The target is an EthD family reductase from Arcobacter arenosus. The binding site spans a helical stretch, neighbouring loops and one strand position, mixing oily side chains with polar ones.

Target sequence: MVRVSILYPNGEDIKFDMDYYLDTHIPMAGELIGDVLKGSNIDYGLANAIPGQEIPYVVMTHLTFESVEAFQEAFTPHADKIMNDLPNFTNSNPIIQISKVKI

The binder is a nanobody that starts as: QVQLVESGGGLVQAGGSLRLSCTASGYTDGIIMMAWYRQAPGKERELVAAILFESLAIYADSVKGRFTISRDNTKNTVSLQMDSLKPEDTAVYYCNAKQLSRRERKIYEFWGQGTQVTVSS

Here is the predicted structure of the unmutated complex.
Amino acid sequence: MVRVSILYPNGEDIKFDMDYYLDTHIPMAGELIGDVLKGSNIDYGLANAIPGQEIPYVVMTHLTFESVEAFQEAFTPHADKIMNDLPNFTNSNPIIQISKVKI
Amino acid sequence: QVQLVESGGGLVQAGGSLRLSCTASGYTDGIIMMAWYRQAPGKERELVAAILFESLAIYADSVKGRFTISRDNTKNTVSLQMDSLKPEDTAVYYCNAKQLSRRERKIYEFWGQGTQVTVSS
């Protein structure tokens, strides 16, 4: 199992439309990727662990796949469509990391 | 405005290698994708490889295992290492970039001039 983490950095002029993301973007991407997607978790930033400091990420999305290859095969044909939807919900440039799931 | 400058094309024998390079210059903040496309005579332009968000590489099935897209010492320069070249890889190769504007919440797309890759048998 691998986890694809999509981390949207926070910033002074960063906007994120969570309703569009949850109601339109995620369902569209999920339909395109299909059963290869084994799980998803989406978090909205609440607070920095140090009081008074800004949150580093406005949204964190974690997607689970059986392998890196399974993710890439499912995503690559739809990459352009999924990428082009980004401005409909945010002006944040996400950071993507692929990790091994340990527990 | 982003400008893309390509280099590295040329003539090579089948089984050989070439390395393409593309550098983005100008106002490059917000580039979220840099990619290589190719177009052979009589065919539509097709994606070859891309780096998304400086962190995710994707490849067309026809080049997997033979081509490697990479970032150089700067995040605005991408290279395409092309190994085990075949006559079918003969095409004009184009650099492409997508830029997300924070203010306008819009994606702008830019293309290089193209560089010819010719693979002879």
């Amino acid at each position: 199992m691998v986890r694809v983490s999509i981390l949207y950095p926070n910033g002074e002029d960063i906007k994120f439309d969570m309703d569009y993301y949850l109601d339109t973007h995620i369902p569209m991407a999920g339909e395109l990727i299909g059963d290869v997607l084994k799980g998803s978790n989406i978090d909205y930033g609440l607070a920095n662990a140090i009081p008074g400091q800004e949150i580093p990420y406005v949204v964190m999305t974690h997607l689970t796949f059986e392998s890196v290859e399974a993710f890439q095969e499912a995503f690559t044909p739809h990459a352009d469509k999924i990428m082009n939807d980004l401005p409909n919900f945010t002006n944040s440039n996400p950071i993507i990391q692929i990790s091994k799931v340990k527990i | 405005q982003v400008q893309l400058v390509e280099s590295g094309g040329g003539l090579v024998q089948a089984g050989g290698s070439l390395r393409l390079s593309c550098t983005a210059s100008g106002y490059t903040d917000g580039i979220i994708m840099m990619a290589w496309y190719r177009q052979a005579p009589g065919k539509e332009r097709e994606l070859v490889a891309a780096i998304l968000f400086e962190s995710l590489a994707i490849y067309a099935d026809s080049v997997k295992g033979r081509f490697t897209i990479s970032r150089d010492n700067t995040k605005n320069t991408v290279s395409l290492q092309m190994d085990s070249l075949k006559p079918e890889d003969t095409a004009v190769y184009y650099c492409n970039a997508k830029q997300l504007s924070r203010r306008e919440r819009k994606i702008y797309e830019f293309w290089g001039q193209g560089t010819q890759v010719t693979v002879s048998s």

Residues are numbered sequentially along each chain, not by an antibody scheme. All structures and changes in binding here come from computation, not measurement. Each trial edits the working design, the best binder so far. Edited positions always belong to the binder, and the residues they touch to the target.

## Trial 1

Binder I107, in the CDR3 loop, rests against target N84 and P87. Suppose we change I to Y at position 107. Is binding predicted to drop?

Yes, sharply. No reliable bound arrangement emerges, so the new contacts are unknown. Tyrosine's ring may be too bulky here.

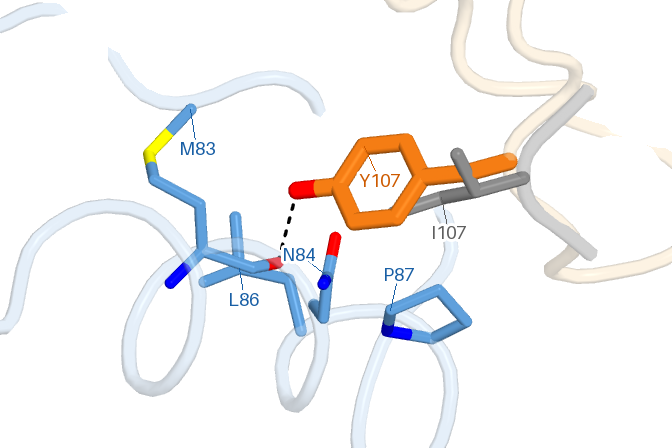
I to Y at position 107 near target M83, N84, L86 and P87, with the old side chain gray, the new orange and target residues blue. Dashes in these pictures mark polar contacts in a single prediction; a bond that most other predictions lack is treated as absent in the text.

## Trial 2

In CDR2, F53 touches target M83, P94 and I96, while I58 touches F75 and T76. Can F to P at position 53 with I to S at position 58 out-bind the working design?

No, it is predicted to fall far short, and cannot be placed with confidence. Both edits remove oily surface, and proline may also distort the loop.

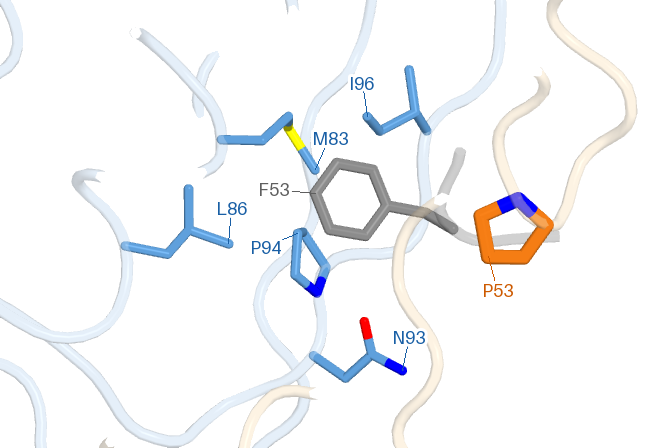
F to P at position 53, near target M83, P94 and I96.

## Trial 3

M33 in CDR1 contacts target M83, and L56 in CDR2 contacts F71 and F75. Do M to K at position 33 and L to I at position 56 make a better or a worse binder?

A better one, by prediction, and both edits carry forward. K33 keeps M83 and forms a salt bridge with target D80, which binder K98 gives up. I56 touches F71 and I96. Either the charge pairing or the branched side chain's fit could explain the gain.

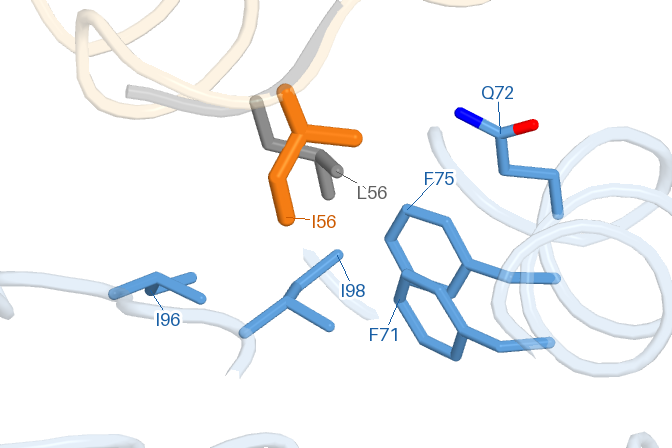
L to I at position 56, near target F71, F75 and I96.

## Trial 4

In CDR2, L52 touches target F75, and S55 hydrogen-bonds to the backbone of I96. Does binding rise after L to M at position 52 and S to A at position 55?

No, predicted binding stays about flat, and the working design stands. M52 reaches A79 and M83, while A55 leans on I96. New packing may offset the lost hydrogen bond.

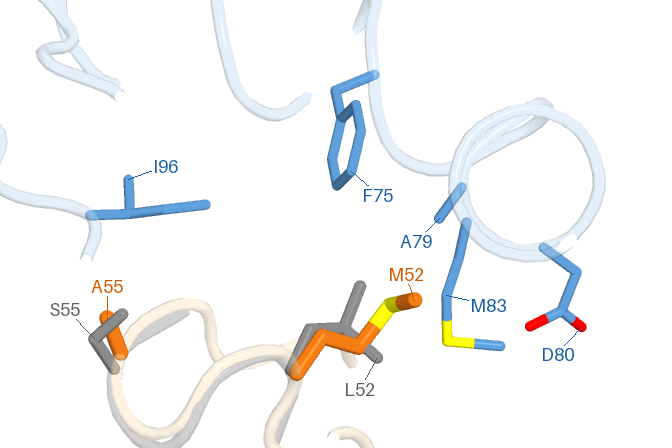
L to M at position 52 and S to A at position 55, near target A79, M83 and I96.

## Trial 5

Binder F53 lies against target M83, P94 and I96, and S55 bonds to the I96 backbone. Do F to Y at position 53 and S to A at position 55 impair binding?

Yes, predicted binding suffers. Y53 keeps the same partners, and A55 again trades its bond for packing. Since the previous pair tolerates that alanine, the likelier cause is tyrosine's hydroxyl in oily surroundings.

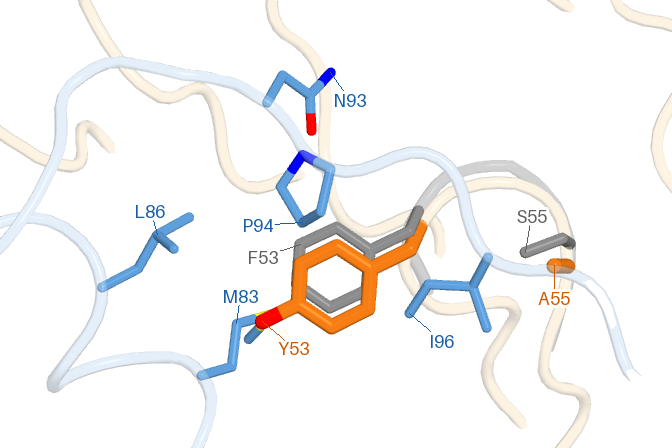
F to Y at position 53 and S to A at position 55, near target M83, P94 and I96.

## Trial 6

Binder I107 still touches target N84 and P87. With I to S at position 107, does the variant bind more tightly than the working design?

No, computed binding is far weaker. S107 only grazes P87, and binder L100 loses target L86. With tyrosine also faring badly, this spot seems to suit a medium-sized hydrophobic side chain.

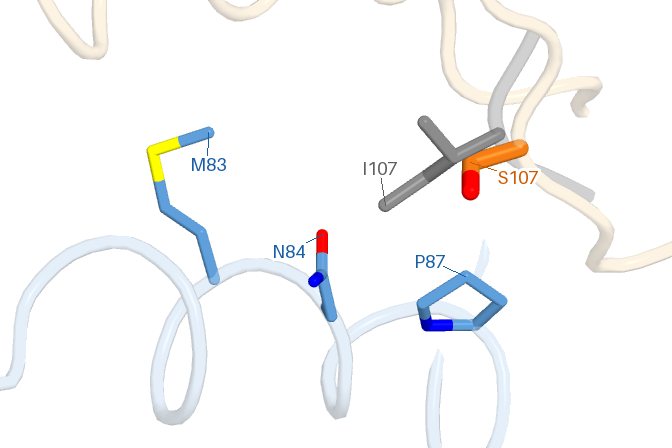
I to S at position 107, near target M83, N84 and P87.

## Trial 7

Binder F53 covers target M83, P94 and I96, and L100 in CDR3 meets L86, P87 and N91. If we introduce F to T at position 53 and L to T at position 100, is binding predicted to drop?

Yes, steeply, and no dependable complex forms in the model. Two small, polar threonines probably cannot replace the larger hydrophobic groups.

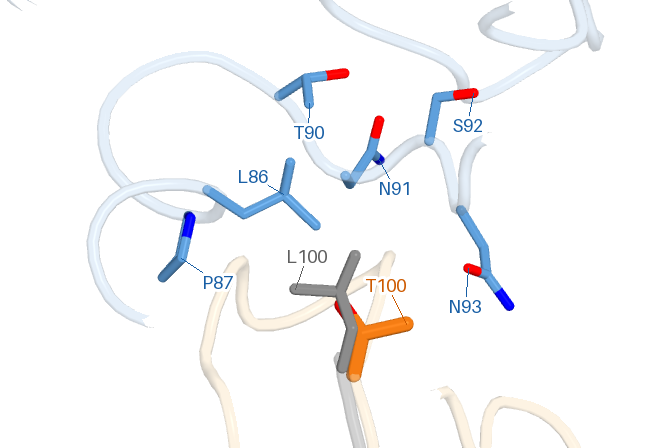
L to T at position 100, overlaid on the earlier design's pose, near target L86, P87 and N91.

## Trial 8

G30 in CDR1 only brushes target N93. Can G to D at position 30 out-bind the working design?

Yes, it is predicted to, and the edit is kept. D30 sits against N93 and hydrogen-bonds to it, while binder F53 gains target L86. Aspartate likely helps by offering asparagine a polar partner where glycine has no side chain.

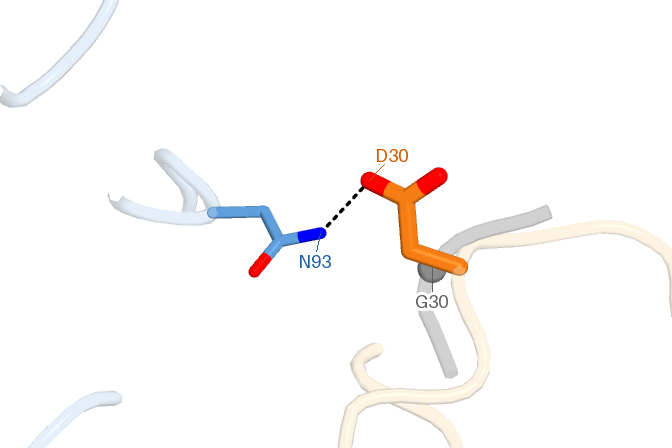
G to D at position 30, beside target N93.

## Trial 9

Binder L52 touches target F75 and M83. R105 in CDR3 bonds to the backbone of P87 and N88 and contacts T90 and N91. Would you expect a better or a worse binder from L to Y at position 52 and R to Y at position 105?

The prediction is a better binder, and both edits stay. Y52 lies across A79, D80 and M83 and hydrogen-bonds to D80, as binder Y37 loses its own bond there. Y105 meets K15, T90 and N91. Broad rings may suit both surfaces, and removing a positive charge near target K15 may help.

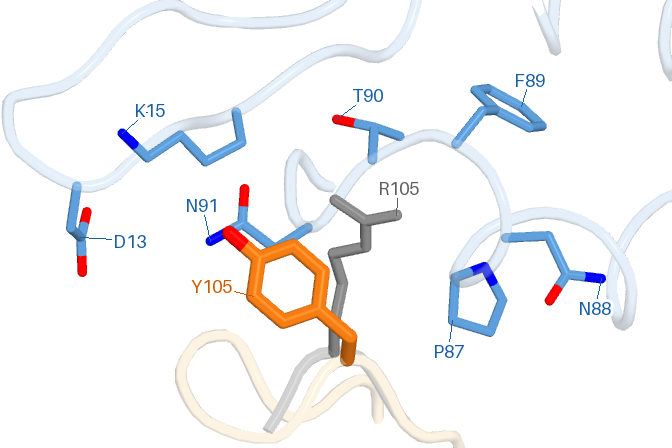
R to Y at position 105, near target K15, T90 and N91.

## Trial 10

Binder K33 pairs with target D80 and touches M83, while Y105 contacts K15, T90 and N91. Does binding rise after K to G at position 33 and Y to M at position 105?

No, it is predicted to fall. M105 keeps the same partners, but G33 makes no lasting contact. The missing salt bridge is a plausible cause, though the edits are not tested separately.

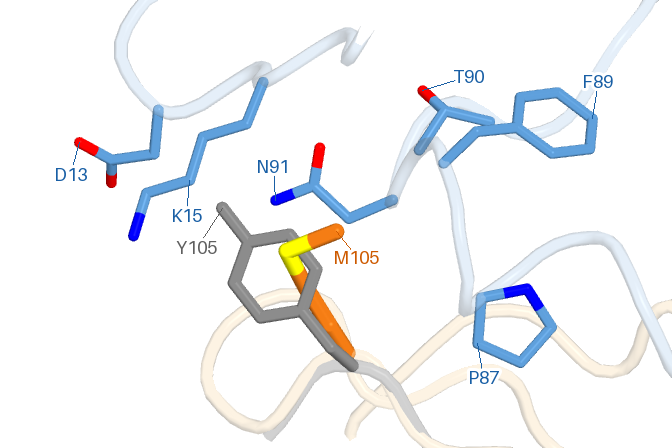
Y to M at position 105, near target K15, T90 and N91.

## Trial 11

In CDR3, K98 touches target M83 and hydrogen-bonds to N84, while S101 has no consistent partner. Do K to R at position 98 and S to K at position 101 impair binding?

Yes, severely, according to the prediction. R98 keeps the N84 bond and swaps M83 packing for a salt bridge with D80, while K101 stays unengaged. These contacts do not explain so large a loss.

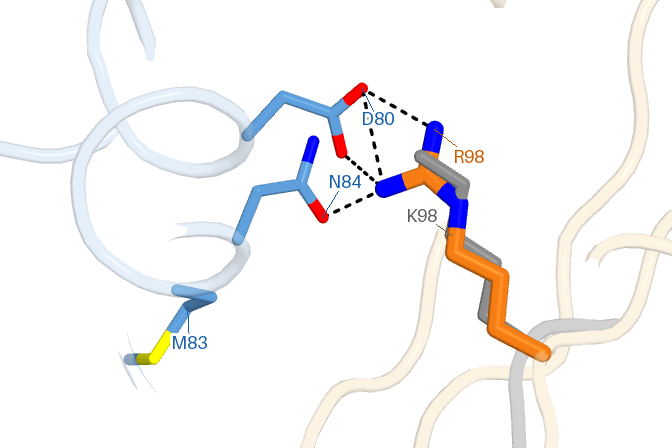
K to R at position 98, near target D80, M83 and N84.

## Trial 12

In CDR3, R102 touches target N91 and bonds to it through its own backbone, while K106 skims P87. Do R to Q at position 102 and K to W at position 106 give tighter binding?

No, modelled binding is weaker. Q102 and W106 repeat the old contacts, leaving the cause unclear.

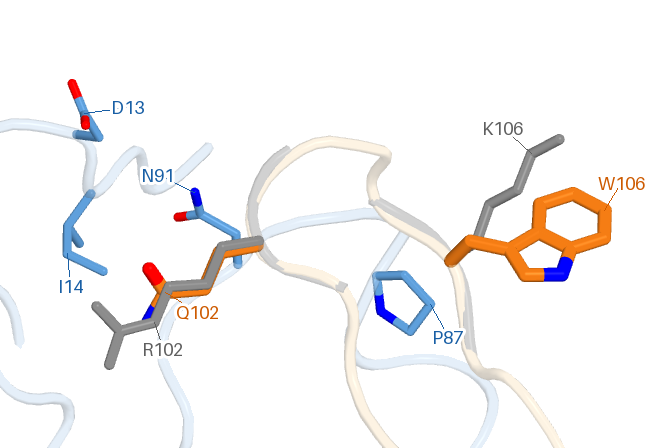
R to Q at position 102 and K to W at position 106, near target P87 and N91.

## Trial 13

Binder Y52 contacts target A79, D80 and M83, and F53 contacts M83, L86, P94 and I96. Take Y to S at position 52 with F to Y at position 53. Is binding predicted to drop?

Yes, greatly, with no trustworthy placement on the target. Serine is probably too short to replace tyrosine's packing and D80 bond, and Y53 again brings a hydroxyl to an oily patch.

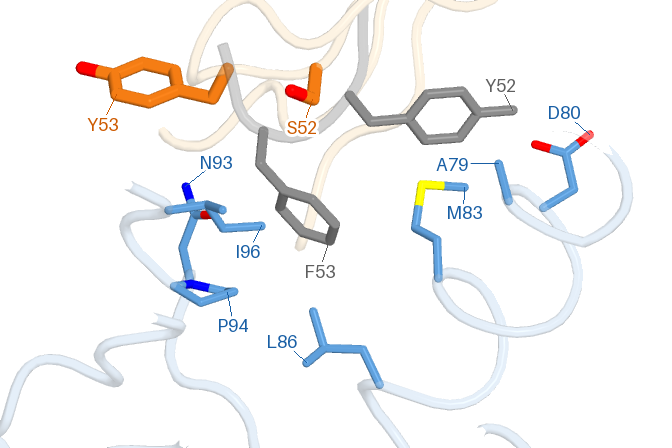
Y to S at position 52 and F to Y at position 53, overlaid on the earlier design's pose, near target D80, M83 and P94.

## Trial 14

I32 in CDR1 touches target M83 and N93, and binder I58 touches T76. Can I to F at position 32 with I to H at position 58 out-bind the working design?

No, it falls short in the prediction. H58 gains a hydrogen bond to T76 and contact with P77, but F32 loses N93, and binder D30 loses its bond there. The larger ring may unsettle CDR1.

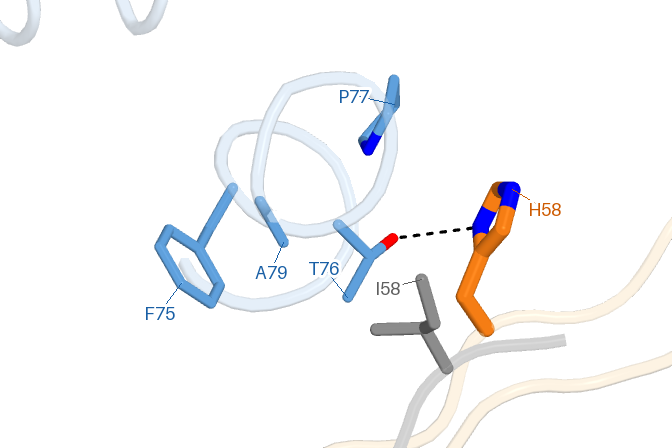
I to H at position 58, near target T76 and P77.

## Trial 15

Binder I56 nestles among target F71, F75 and I96, and R102 holds N91. Do I to W at position 56 and R to Y at position 102 yield a better or a worse binder?

A far worse one is predicted, with no convincing bound structure. Tryptophan may overfill a space that accepts leucine or isoleucine, though Y102 could also be responsible.

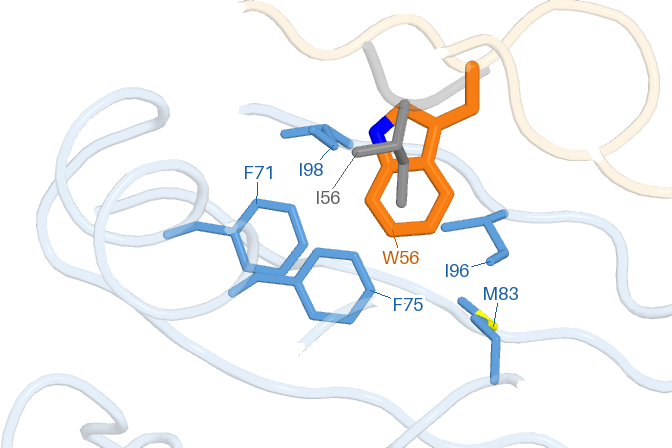
I to W at position 56, near target F71, F75 and I96.

## Trial 16

Binder S55 now only grazes target I96, while R102 bonds to N91. Does binding rise after S to Y at position 55 and R to Y at position 102?

No, predicted binding plunges, and the binder's placement is uncertain. Y102 is common to this loss and the previous one, which casts suspicion on it, but a ring at 55 could also crowd the interface.

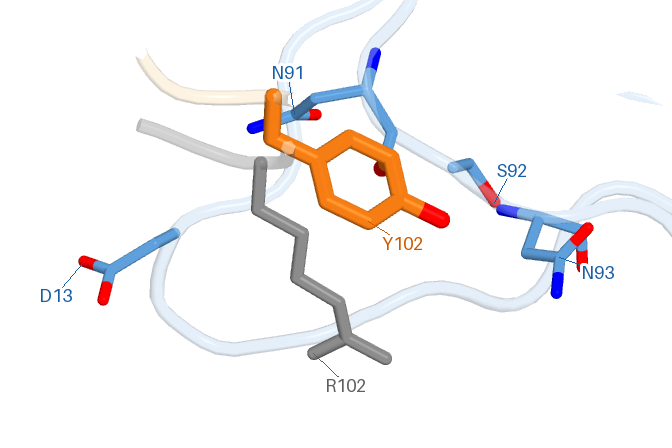
R to Y at position 102, near target D13 and N91.

## Trial 17

Binder L100 touches target L86, N91 and N93, and R102 contacts N91. Do L to M at position 100 and R to A at position 102 impair binding?

Yes, computed binding is impaired. Both new residues keep the old partners, so the contacts offer no explanation. Every variant lacking R102 fares worse, hinting that arginine matters, though none changes it alone.

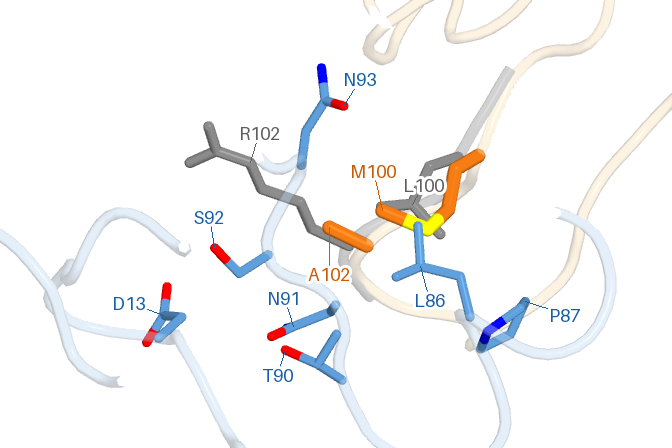
L to M at position 100 and R to A at position 102, near target L86, N91 and N93.

## Trial 18

Binder D30 hydrogen-bonds to target N93, and Y52 bonds to D80 while covering A79 and M83. Do D to G at position 30 and Y to L at position 52 give tighter binding than the working design?

No, predicted binding is far weaker. G30 has no stable contact, and L52 returns to F75 and M83. Losing both hydrogen bonds is the likely cost.

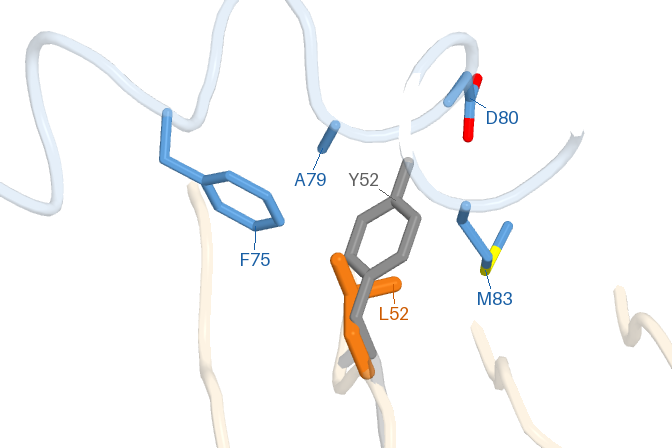
Y to L at position 52, near target F75, A79, D80 and M83.

## What the target wants

The best design comes from trial 9 and is predicted to bind far better than the start, with a confidently modelled interface. It carries G to D at position 30, M to K at position 33, L to Y at position 52, L to I at position 56 and R to Y at position 105.

Final sequence: QVQLVESGGGLVQAGGSLRLSCTASGYTDDIIKMAWYRQAPGKERELVAAIYFESIAIYADSVKGRFTISRDNTKNTVSLQMDSLKPEDTAVYYCNAKQLSRREYKIYEFWGQGTQVTVSS

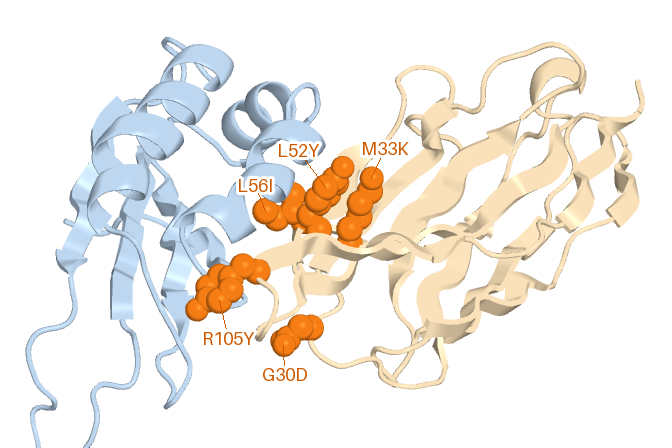
The final complex, with the target pale blue, the binder pale orange and side chains that differ from the start as orange spheres.

The predictions favor a closely fitted hydrophobic centre: binder I32 and F53 around target M83, I56 against F71, F75 and I96, L100 on L86, and I107 on P87. Around it they favor matched polar partners, with binder D30 bonding to target N93, K33 and Y52 to D80, and K98 to N84. Binder R102 and the ring of Y105 cover the target loop around N91. Only positions 30 and 107 are edited alone, so the other preferences are less certain.

The predictions disfavor shrinking positions 52, 53, 100 or 107 to small polar residues, adding a hydroxyl to F53, and placing bulky rings at 32, 56, 102 or 107. An extra salt bridge or hydrogen bond is no assurance of better predicted binding, especially when existing contacts are lost along the way.